# Changing a minibinder against the acetyltransferase YpeA

The surface covered by this 66-residue minibinder lay on the bacterial acetyltransferase YpeA and had two main parts. One was a largely hydrophobic loop near the N-terminus that led into a strand. The other was a neighbouring helical face with small, aromatic and charged side chains.

Target sequence: MNDNFIIEFIVAMPFSITQTTNEETLKACAALMCATDPWITLQRNFEDCLASTQGSFKEIYIATEENKLLGCIILQMAGTFKGYIQSICVAPEARGKGVGTALIKFAEERIFKISPNVFMCVSSFNTGAAKLYEQLGYEKIGELKDFILEGYSEILLRKTIGTLSAFKRKD

Starting binder sequence: MKKISDFKSKEEMAEFAIENAKKIAPNLSLKDAFKFLESLGQYRLKSPEEKKIFSEMVEIAKKLAQ

Modelled complex:
Amino acid sequence: MNDNFIIEFIVAMPFSITQTTNEETLKACAALMCATDPWITLQRNFEDCLASTQGSFKEIYIATEENKLLGCIILQMAGTFKGYIQSICVAPEARGKGVGTALIKFAEERIFKISPNVFMCVSSFNTGAAKLYEQLGYEKIGELKDFILEGYSEILLRKTIGTLSAFKRKD
Amino acid sequence: MKKISDFKSKEEMAEFAIENAKKIAPNLSLKDAFKFLESLGQYRLKSPEEKKIFSEMVEIAKKLAQ
Repeated sequence: MNDNFIIEFIVAMPFSITQTTNEETLKACAALMCATDPWITLQRNFEDCLASTQGSFKEIYIATEENKLLGCIILQMAGTFKGYIQSICVAPEARGKGVGTALIKFAEERIFKISPNVFMCVSSFNTGAAKLYEQLGYEKIGELKDFILEGYSEILLRKTIGTLSAFKRKD
Repeated sequence: MKKISDFKSKEEMAEFAIENAKKIAPNLSLKDAFKFLESLGQYRLKSPEEKKIFSEMVEIAKKLAQ
């Protein structure tokens, strides 16, 4: 066991997480989102997904391995429910490599600098993602009926490290 | 993949970890990149022994990076 302890696997994950504002990269993120669930089921086309990458106080991060896009995450860093994980998407061919978990943990490090809370939604039909988020410490705090598409709910989740009154910004 | 036995010392392992942290999360300060990696390691590592070795490496890397 000790001789086979692989430290590099933990320290040197095989992909990098970087911020992007590049138009072509944002288009690649939108193409990825609209080709996967839940965006397919929620009827979010390419134009909808591309529009979701725009706006003030958003941060978009991509996971890449040798310039190949493995996944993306969109953070909303302002507003009443800041830091909000608006979207997270992992390419089908990149699944099973821990990309989703790494993007979420990265987002938590960013968000907890400015807020004691991380919020996100998960579509009610996306039970696999909901199970992962529960394992990562996210708690269901509400249901948004007919939020994106009539007939479909979004489950509002939160992870917290304390109260607003006790929180001190670290940015 | 690197193993513990591939390094001459914990210090050499920590130097590798510093360069890797800069590569995998370049938009974070080195301090914050190690917080991210610590959080990921605590989630992924399965044994107390693995977690202890990882934490010791991170502490050495923090000292080397100051």

All structures and binding outcomes described here were predicted by computation rather than measured. Each mutant was made from, and compared with, the best design at that point, called the parent sequence. Changes always refer to the binder, which had three helices.

## D32Y/S39A

In binder helix 2, Asp32 formed a salt bridge with target Lys113 while lying near the like-charged Glu109. Ser39 grazed target Lys105. Given D32Y/S39A, the mutant was expected to fall far short of the parent sequence in binding. No reliable pose emerged. Losing the salt bridge may have outweighed any relief from repulsion, although neither change was tested alone.

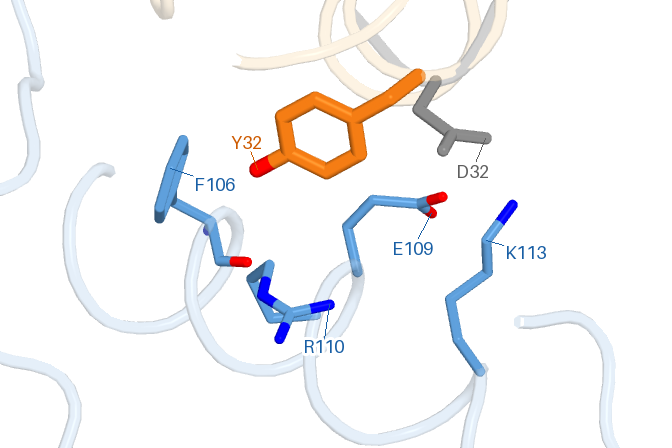
D32Y, with the old side chain gray, the new one orange, and target residues including Glu109 and Lys113 blue. Each close-up shows one of several predicted models, with close polar atoms joined by dashes; the text goes by what most predictions agree on, which may be fewer bonds.

## M13V/L40S/L45N

Binder Met13 in helix 1, Leu40 in helix 2 and Leu45 in the following loop rested against target Ile7, Ala102 and Ile10, respectively. The predicted consequence of M13V/L40S/L45N was much weaker binding. The binder could not be placed with confidence, plausibly because three hydrophobic contact residues had become shorter or polar at once.

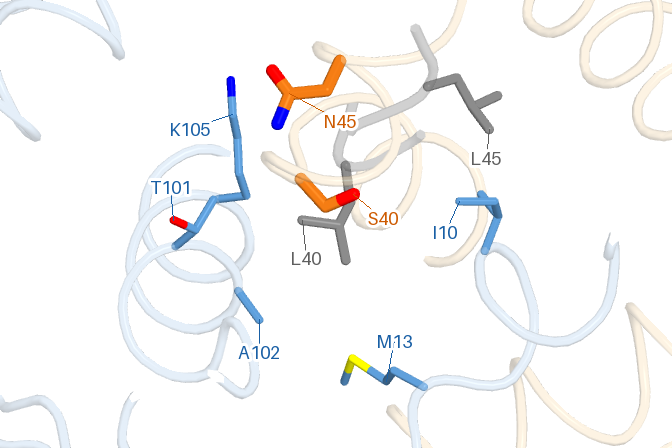
L40S and L45N with target Ile10, Met13 and Ala102.

## L28I/F36W

The binder's loop residue Leu28 touched target Phe106 and Arg110, while Phe36 in helix 2 nestled among target Met13, Ala102, Lys105, Phe106 and Glu109. For L28I/F36W, the interface was predicted to bind far worse. Its geometry was uncertain. Either the larger ring or isoleucine's branching near the backbone could have disturbed packing around target Phe106.

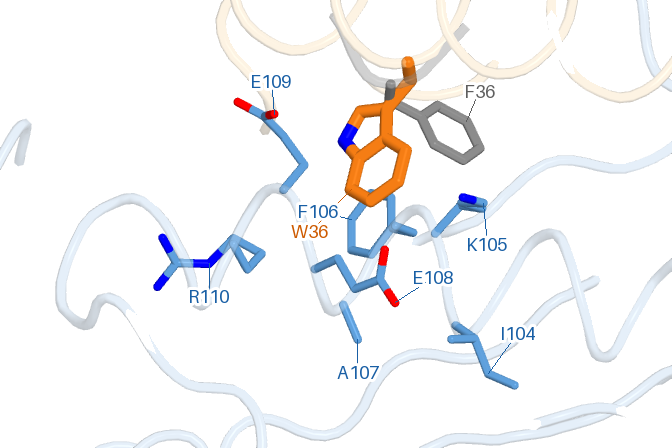
F36W with target Lys105, Phe106 and Glu109.

## I24Y

Ile24 in binder helix 1 lay against target Met13 and shared a backbone hydrogen bond with target Ile17. Once I24Y was introduced, binding was expected to decrease sharply relative to the parent sequence. No dependable complex was found. Tyrosine's broad ring and polar tip probably fitted poorly where the two backbones came so close.

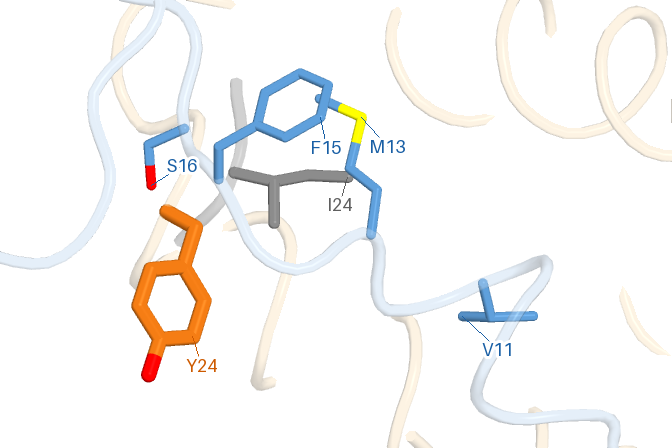
I24Y with target Met13, Phe15 and Ser16.

## I24Y/L28M/I53V

This mutant combined tyrosine in place of Ile24, beside target Met13, with changes at Leu28, which touched target Phe106 and Arg110, and at Ile53 in helix 3, which brushed target Ile7. Modelling I24Y/L28M/I53V suggested much poorer binding. The pose was again unresolved, so the added changes evidently did not compensate for the tyrosine.

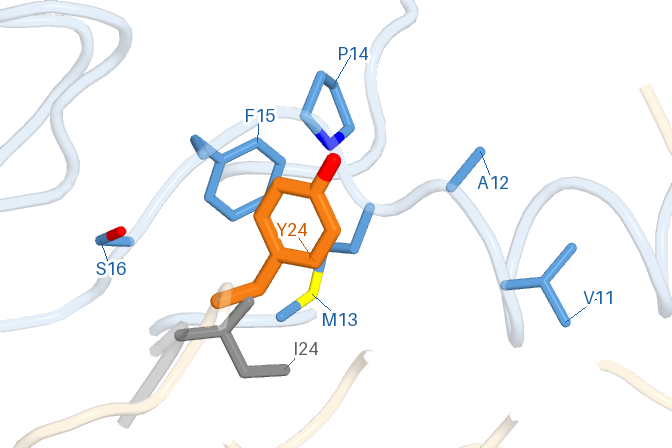
I24Y with the target stretch from Val11 to Ser16.

## K3R/M13Q

Near the binder's N-terminus, Lys3 skimmed target Asn4 and Ile7, and binder Met13 leaned on that same isoleucine. Following K3R/M13Q, the complex was predicted to be about equally stable, and the parent sequence was retained.

Arg3 still grazed target Ile7, but Gln13 had no lasting partner. Hydrogen bonds to the target backbone at Glu8, Val11 and Gly98 disappeared, perhaps offset by new packing and a hydrogen bond from binder Ser39 to target Lys105.

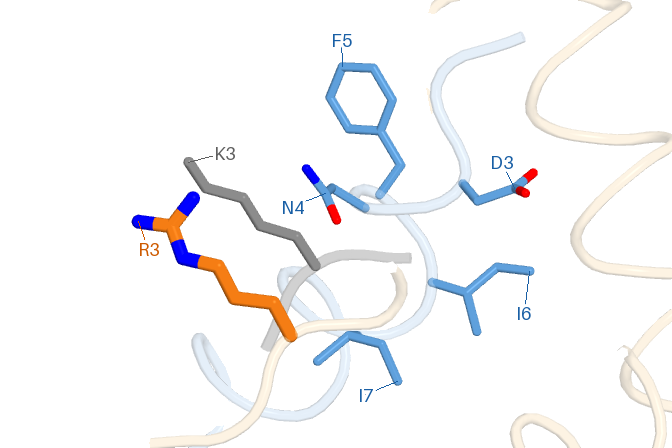
K3R with target Asp3, Asn4 and Ile7.

## L37Y/Y43A

In binder helix 2, Leu37 only just reached target Ile10, whereas Tyr43 lay across target Thr101, Lys105 and Leu136. Given L37Y/Y43A, the mutant was expected to surpass the parent sequence in binding by a wide margin, and both changes were carried forward.

Tyr37 still made only glancing contact with target Ile10, and Ala43 kept only target Lys105. Binder Pro26 gained target Ser16 and binder Leu40 gained target Met13, while hydrogen bonds to target Glu8 and Gln19 were lost. Removing the ring at position 43 may have let the helix settle better, but the two changes were not separated.

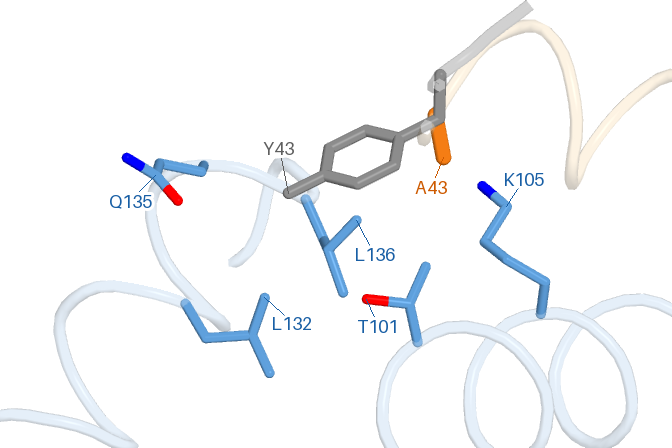
Y43A with target Thr101, Lys105 and Leu136.

## P26F/S39W/L45F

Pro26, in the loop after binder helix 1, sat on target Ser16 and Thr18. Ser39 brushed target Lys105, and Leu45 now lacked a steady contact. The computed effect of P26F/S39W/L45F was a large loss of binding. With no trustworthy pose, the cause was unclear, though three added aromatic side chains might have crowded the interface, and proline may have held the loop in shape.

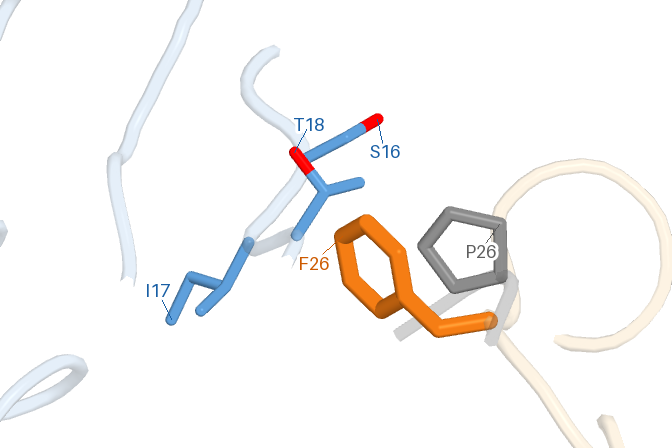
P26F with target Ser16, Ile17 and Thr18.

## I4Y/P26M/I53F

The binder's loop residue Ile4 touched target Asp3 and Ile7, Pro26 met target Ser16 and Thr18, and Ile53 had no persistent partner. For I4Y/P26M/I53F, the modelled interface bound far worse. No convincing arrangement appeared. Loss of proline's rigidity was again a possible cause, as were the two new rings.

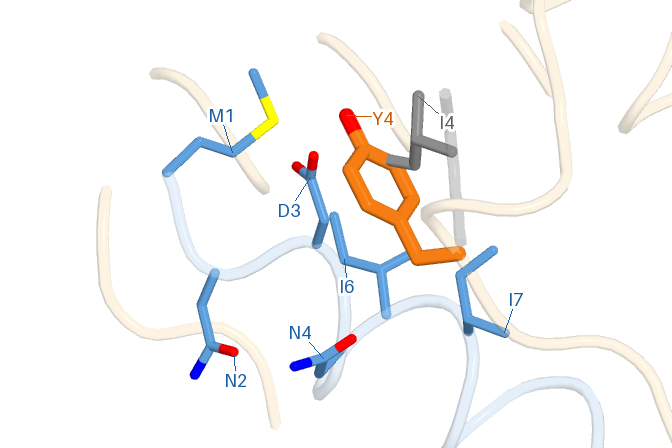
I4Y with target Asp3, Ile6 and Ile7.

## L28V/Y37M/E49T

Binder Leu28 rested on target Phe106, Tyr37 grazed target Ile10, and Glu49 in helix 3 made no regular contact. Once L28V/Y37M/E49T was considered, binding was expected to drop steeply below that of the parent sequence. The binder's position became uncertain. Valine may have been too short to reach target Phe106, although the other changes could have contributed.

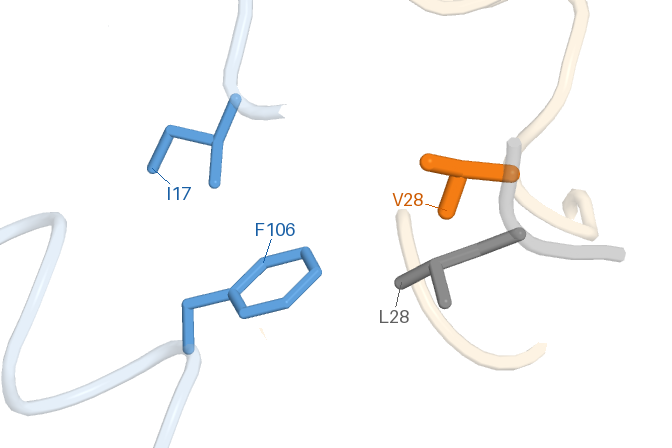
L28V with target Ile17 and Phe106.

## R44T/L45M

Arg44, at the end of binder helix 2, lay against target Thr101, while Leu45 had no stable contact. Evaluating R44T/L45M suggested essentially unchanged predicted binding, so neither change was kept. Thr44 brushed target Met13 and Thr101, and Met45 skimmed target Phe9 and Val11. These light touches, with some rearranged packing around target Val11 and Phe15, apparently brought no net benefit.

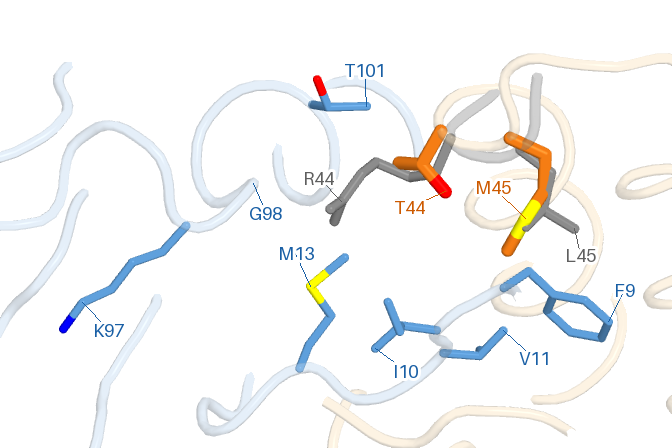
R44T and L45M with target Phe9, Val11, Met13 and Thr101.

## M1E/F36N

The binder's terminal Met1 touched target Glu8, and Phe36 sat against target Ala102, Lys105 and Phe106. Following M1E/F36N, the complex was predicted to be much less stable. It had no well-defined pose. Small, polar asparagine probably could not replace the ring's packing, and the new glutamate may have repelled target Glu8.

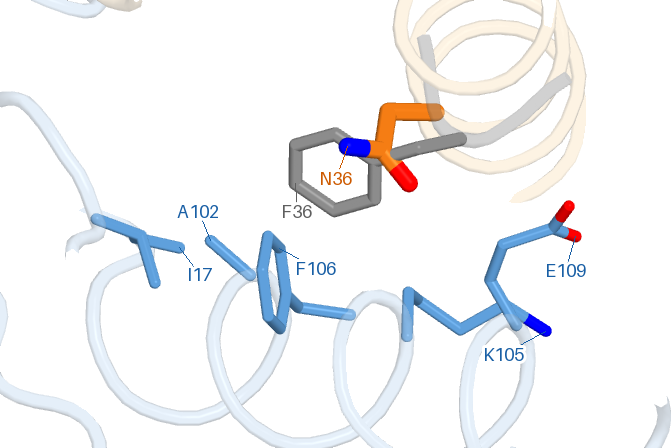
F36N with target Ala102, Lys105 and Phe106.

## R44L

Binder Arg44, still resting on target Thr101, was changed alone. Given R44L, the mutant was expected to bind better than the parent sequence, which it replaced. Leu44 kept target Thr101 and also reached Phe9 and Ile10. Leucine likely suited this hydrophobic edge better than charged arginine, while offering more reach than threonine.

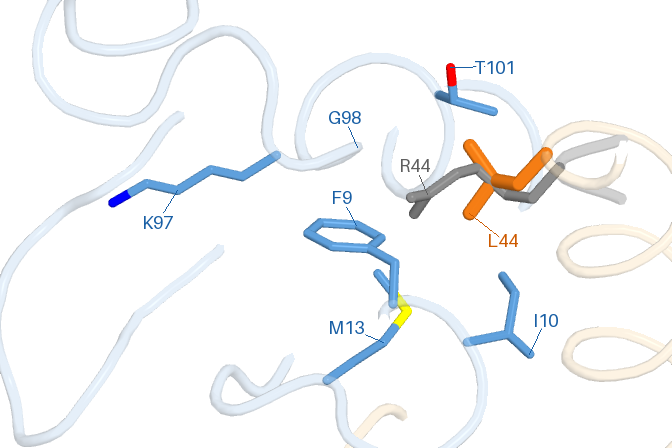
R44L with target Phe9, Ile10 and Thr101.

## A14G/I24L/F34L

Binder Ala14 in helix 1 and Phe34 in helix 2 had no consistent target contacts. Ile24 touched target Met13 and Phe15 and retained its backbone bond to Ile17. The predicted consequence of A14G/I24L/F34L was improved binding, and all three changes entered the parent sequence.

Leu24 preserved those contacts, and Gly14 and Leu34 made none. Elsewhere, binder Phe36 gained target Ile17, and binder Glu50 gained target Ile7. Subtle repacking of the binder may have helped, but the contacts did not single out any one change.

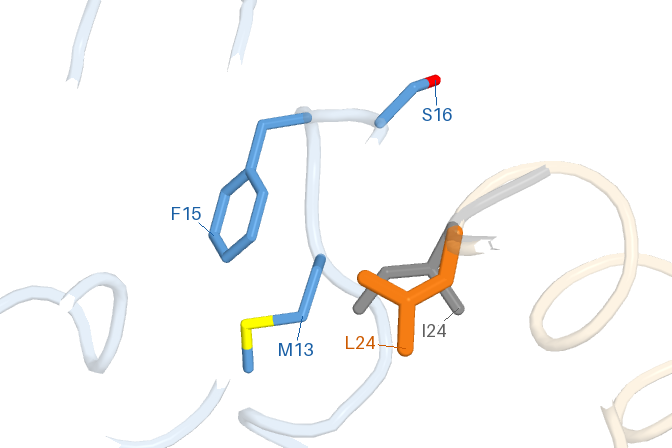
I24L with target Met13, Phe15 and Ser16.

## N27T/A43R

The binder's loop residue Asn27 lightly touched target Thr18 and Gln19, and Ala43 met target Lys105. For N27T/A43R, the interface was computed to bind far worse.

Thr27 made no steady contact. Arg43 spread over target Thr101, Lys105 and Leu136 and hydrogen-bonded to Gln135, while binder Lys35 lost its packing against target Glu109. Arginine thus occupied much the same place as the original tyrosine, suggesting that bulk there was costly despite the added contacts. A role for N27T could not be excluded.

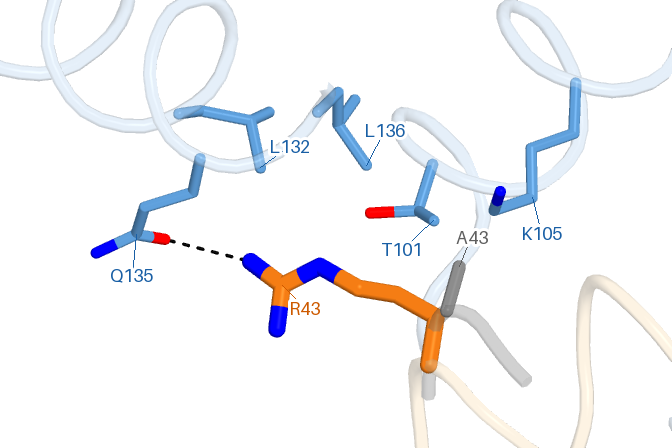
A43R with target Thr101, Lys105, Gln135 and Leu136.

## N20H/Y37M/L40F

Asn20 in binder helix 1 touched target Ala12. Tyr37 by now lay against target Val11 and hydrogen-bonded to its backbone, and Leu40 covered target Thr101 and Ala102. Once N20H/Y37M/L40F was introduced, binding was expected to decrease relative to the parent sequence.

The pose shifted. His20 met target Ile10, Met37 had no steady contact, and Phe40 additionally reached target Met13, Phe15 and Gly98. Methionine lacked tyrosine's hydrogen-bonding hydroxyl, and the new phenyl ring may have displaced binder Leu24, which lost target Met13.

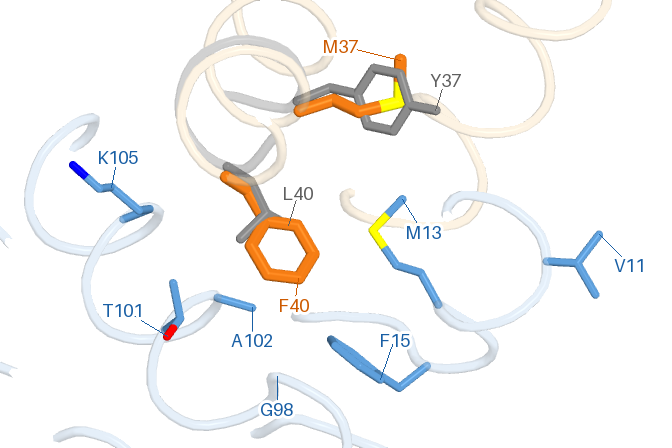
L40F and Y37M with target Val11, Met13, Phe15 and Ala102.

## F36W

Binder Phe36, now surrounded by target Ile17, Ala102, Lys105 and Phe106, was changed alone. Modelling F36W suggested much poorer binding. Trp36 kept those partners, added target Glu109 and hydrogen-bonded to the backbone of Ala102. The contacts did not explain the loss, though the larger ring may have strained a site already filled by phenylalanine.

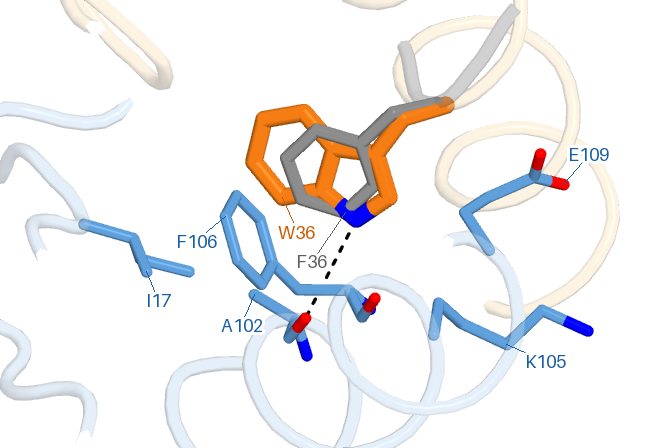
F36W with target Ile17, Ala102, Phe106 and Glu109.

## F36D/L40R

Binder Phe36 occupied that same site beside target Phe106, and Leu40, one helical turn away, rested on target Thr101 and Ala102. Following F36D/L40R, the complex was predicted to be far less stable. No credible pose remained, probably because burying charged groups against a largely nonpolar patch carried a high cost in lost hydration.

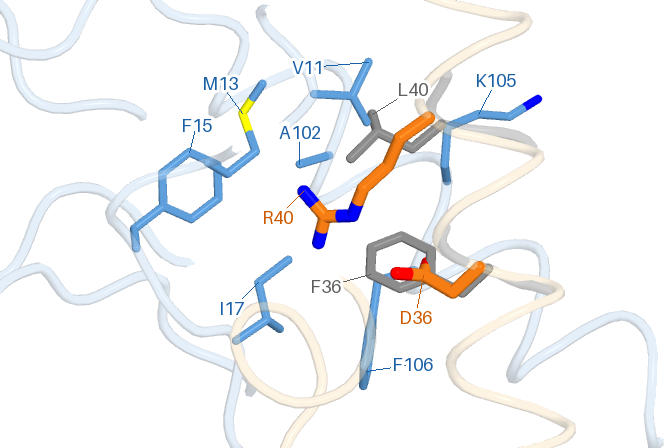
L40R and F36D with target Met13, Ile17, Ala102 and Phe106.

## The resulting design and the target's preferences

The best design overall was the mutant produced by A14G/I24L/F34L, which also inherited L37Y/Y43A and R44L. It was predicted to bind far better than the starting binder, with a confidently modelled interface.

Final binder sequence: MKKISDFKSKEEMGEFAIENAKKLAPNLSLKDALKFYESLGQALLKSPEEKKIFSEMVEIAKKLAQ

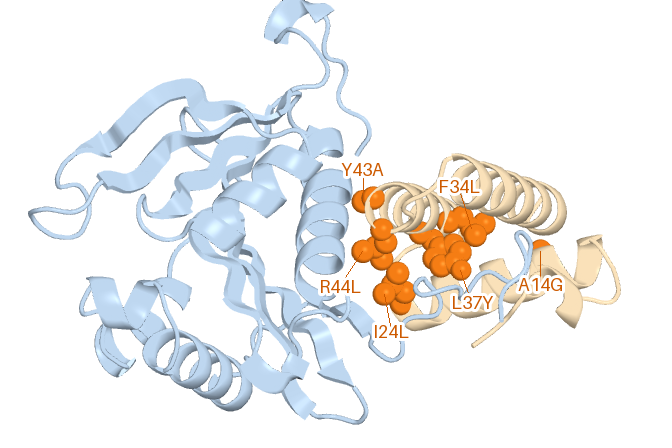
The final complex, with the target pale blue, the binder pale orange, and side chains that differ from the start as orange spheres.

The predictions favored closely fitted hydrophobic side chains at the centre of the interface. Binder position 36 did best with phenylalanine against target Ile17, Ala102, Lys105 and Phe106. Position 24 suited leucine or isoleucine beside target Met13 and Phe15, with its backbone bonded to Ile17. Leucine at position 44 bridged target Ile10 and Thr101.

Less directly, because the changes came in groups, the predictions favored binder Pro26 on the target strand, Leu28 and Leu40 on the target helix, Tyr37 bonded to the backbone of target Val11, and a small residue at position 43. They also favored keeping the salt bridge from binder Asp32 to target Lys113.

The changes to avoid, by these predictions, were tyrosine at binder position 24 and tryptophan at 36, and probably also polar or charged residues at 36 and 40 and bulk at 43. On this surface, a side chain of suitable size appeared to matter more than one that made extra contacts.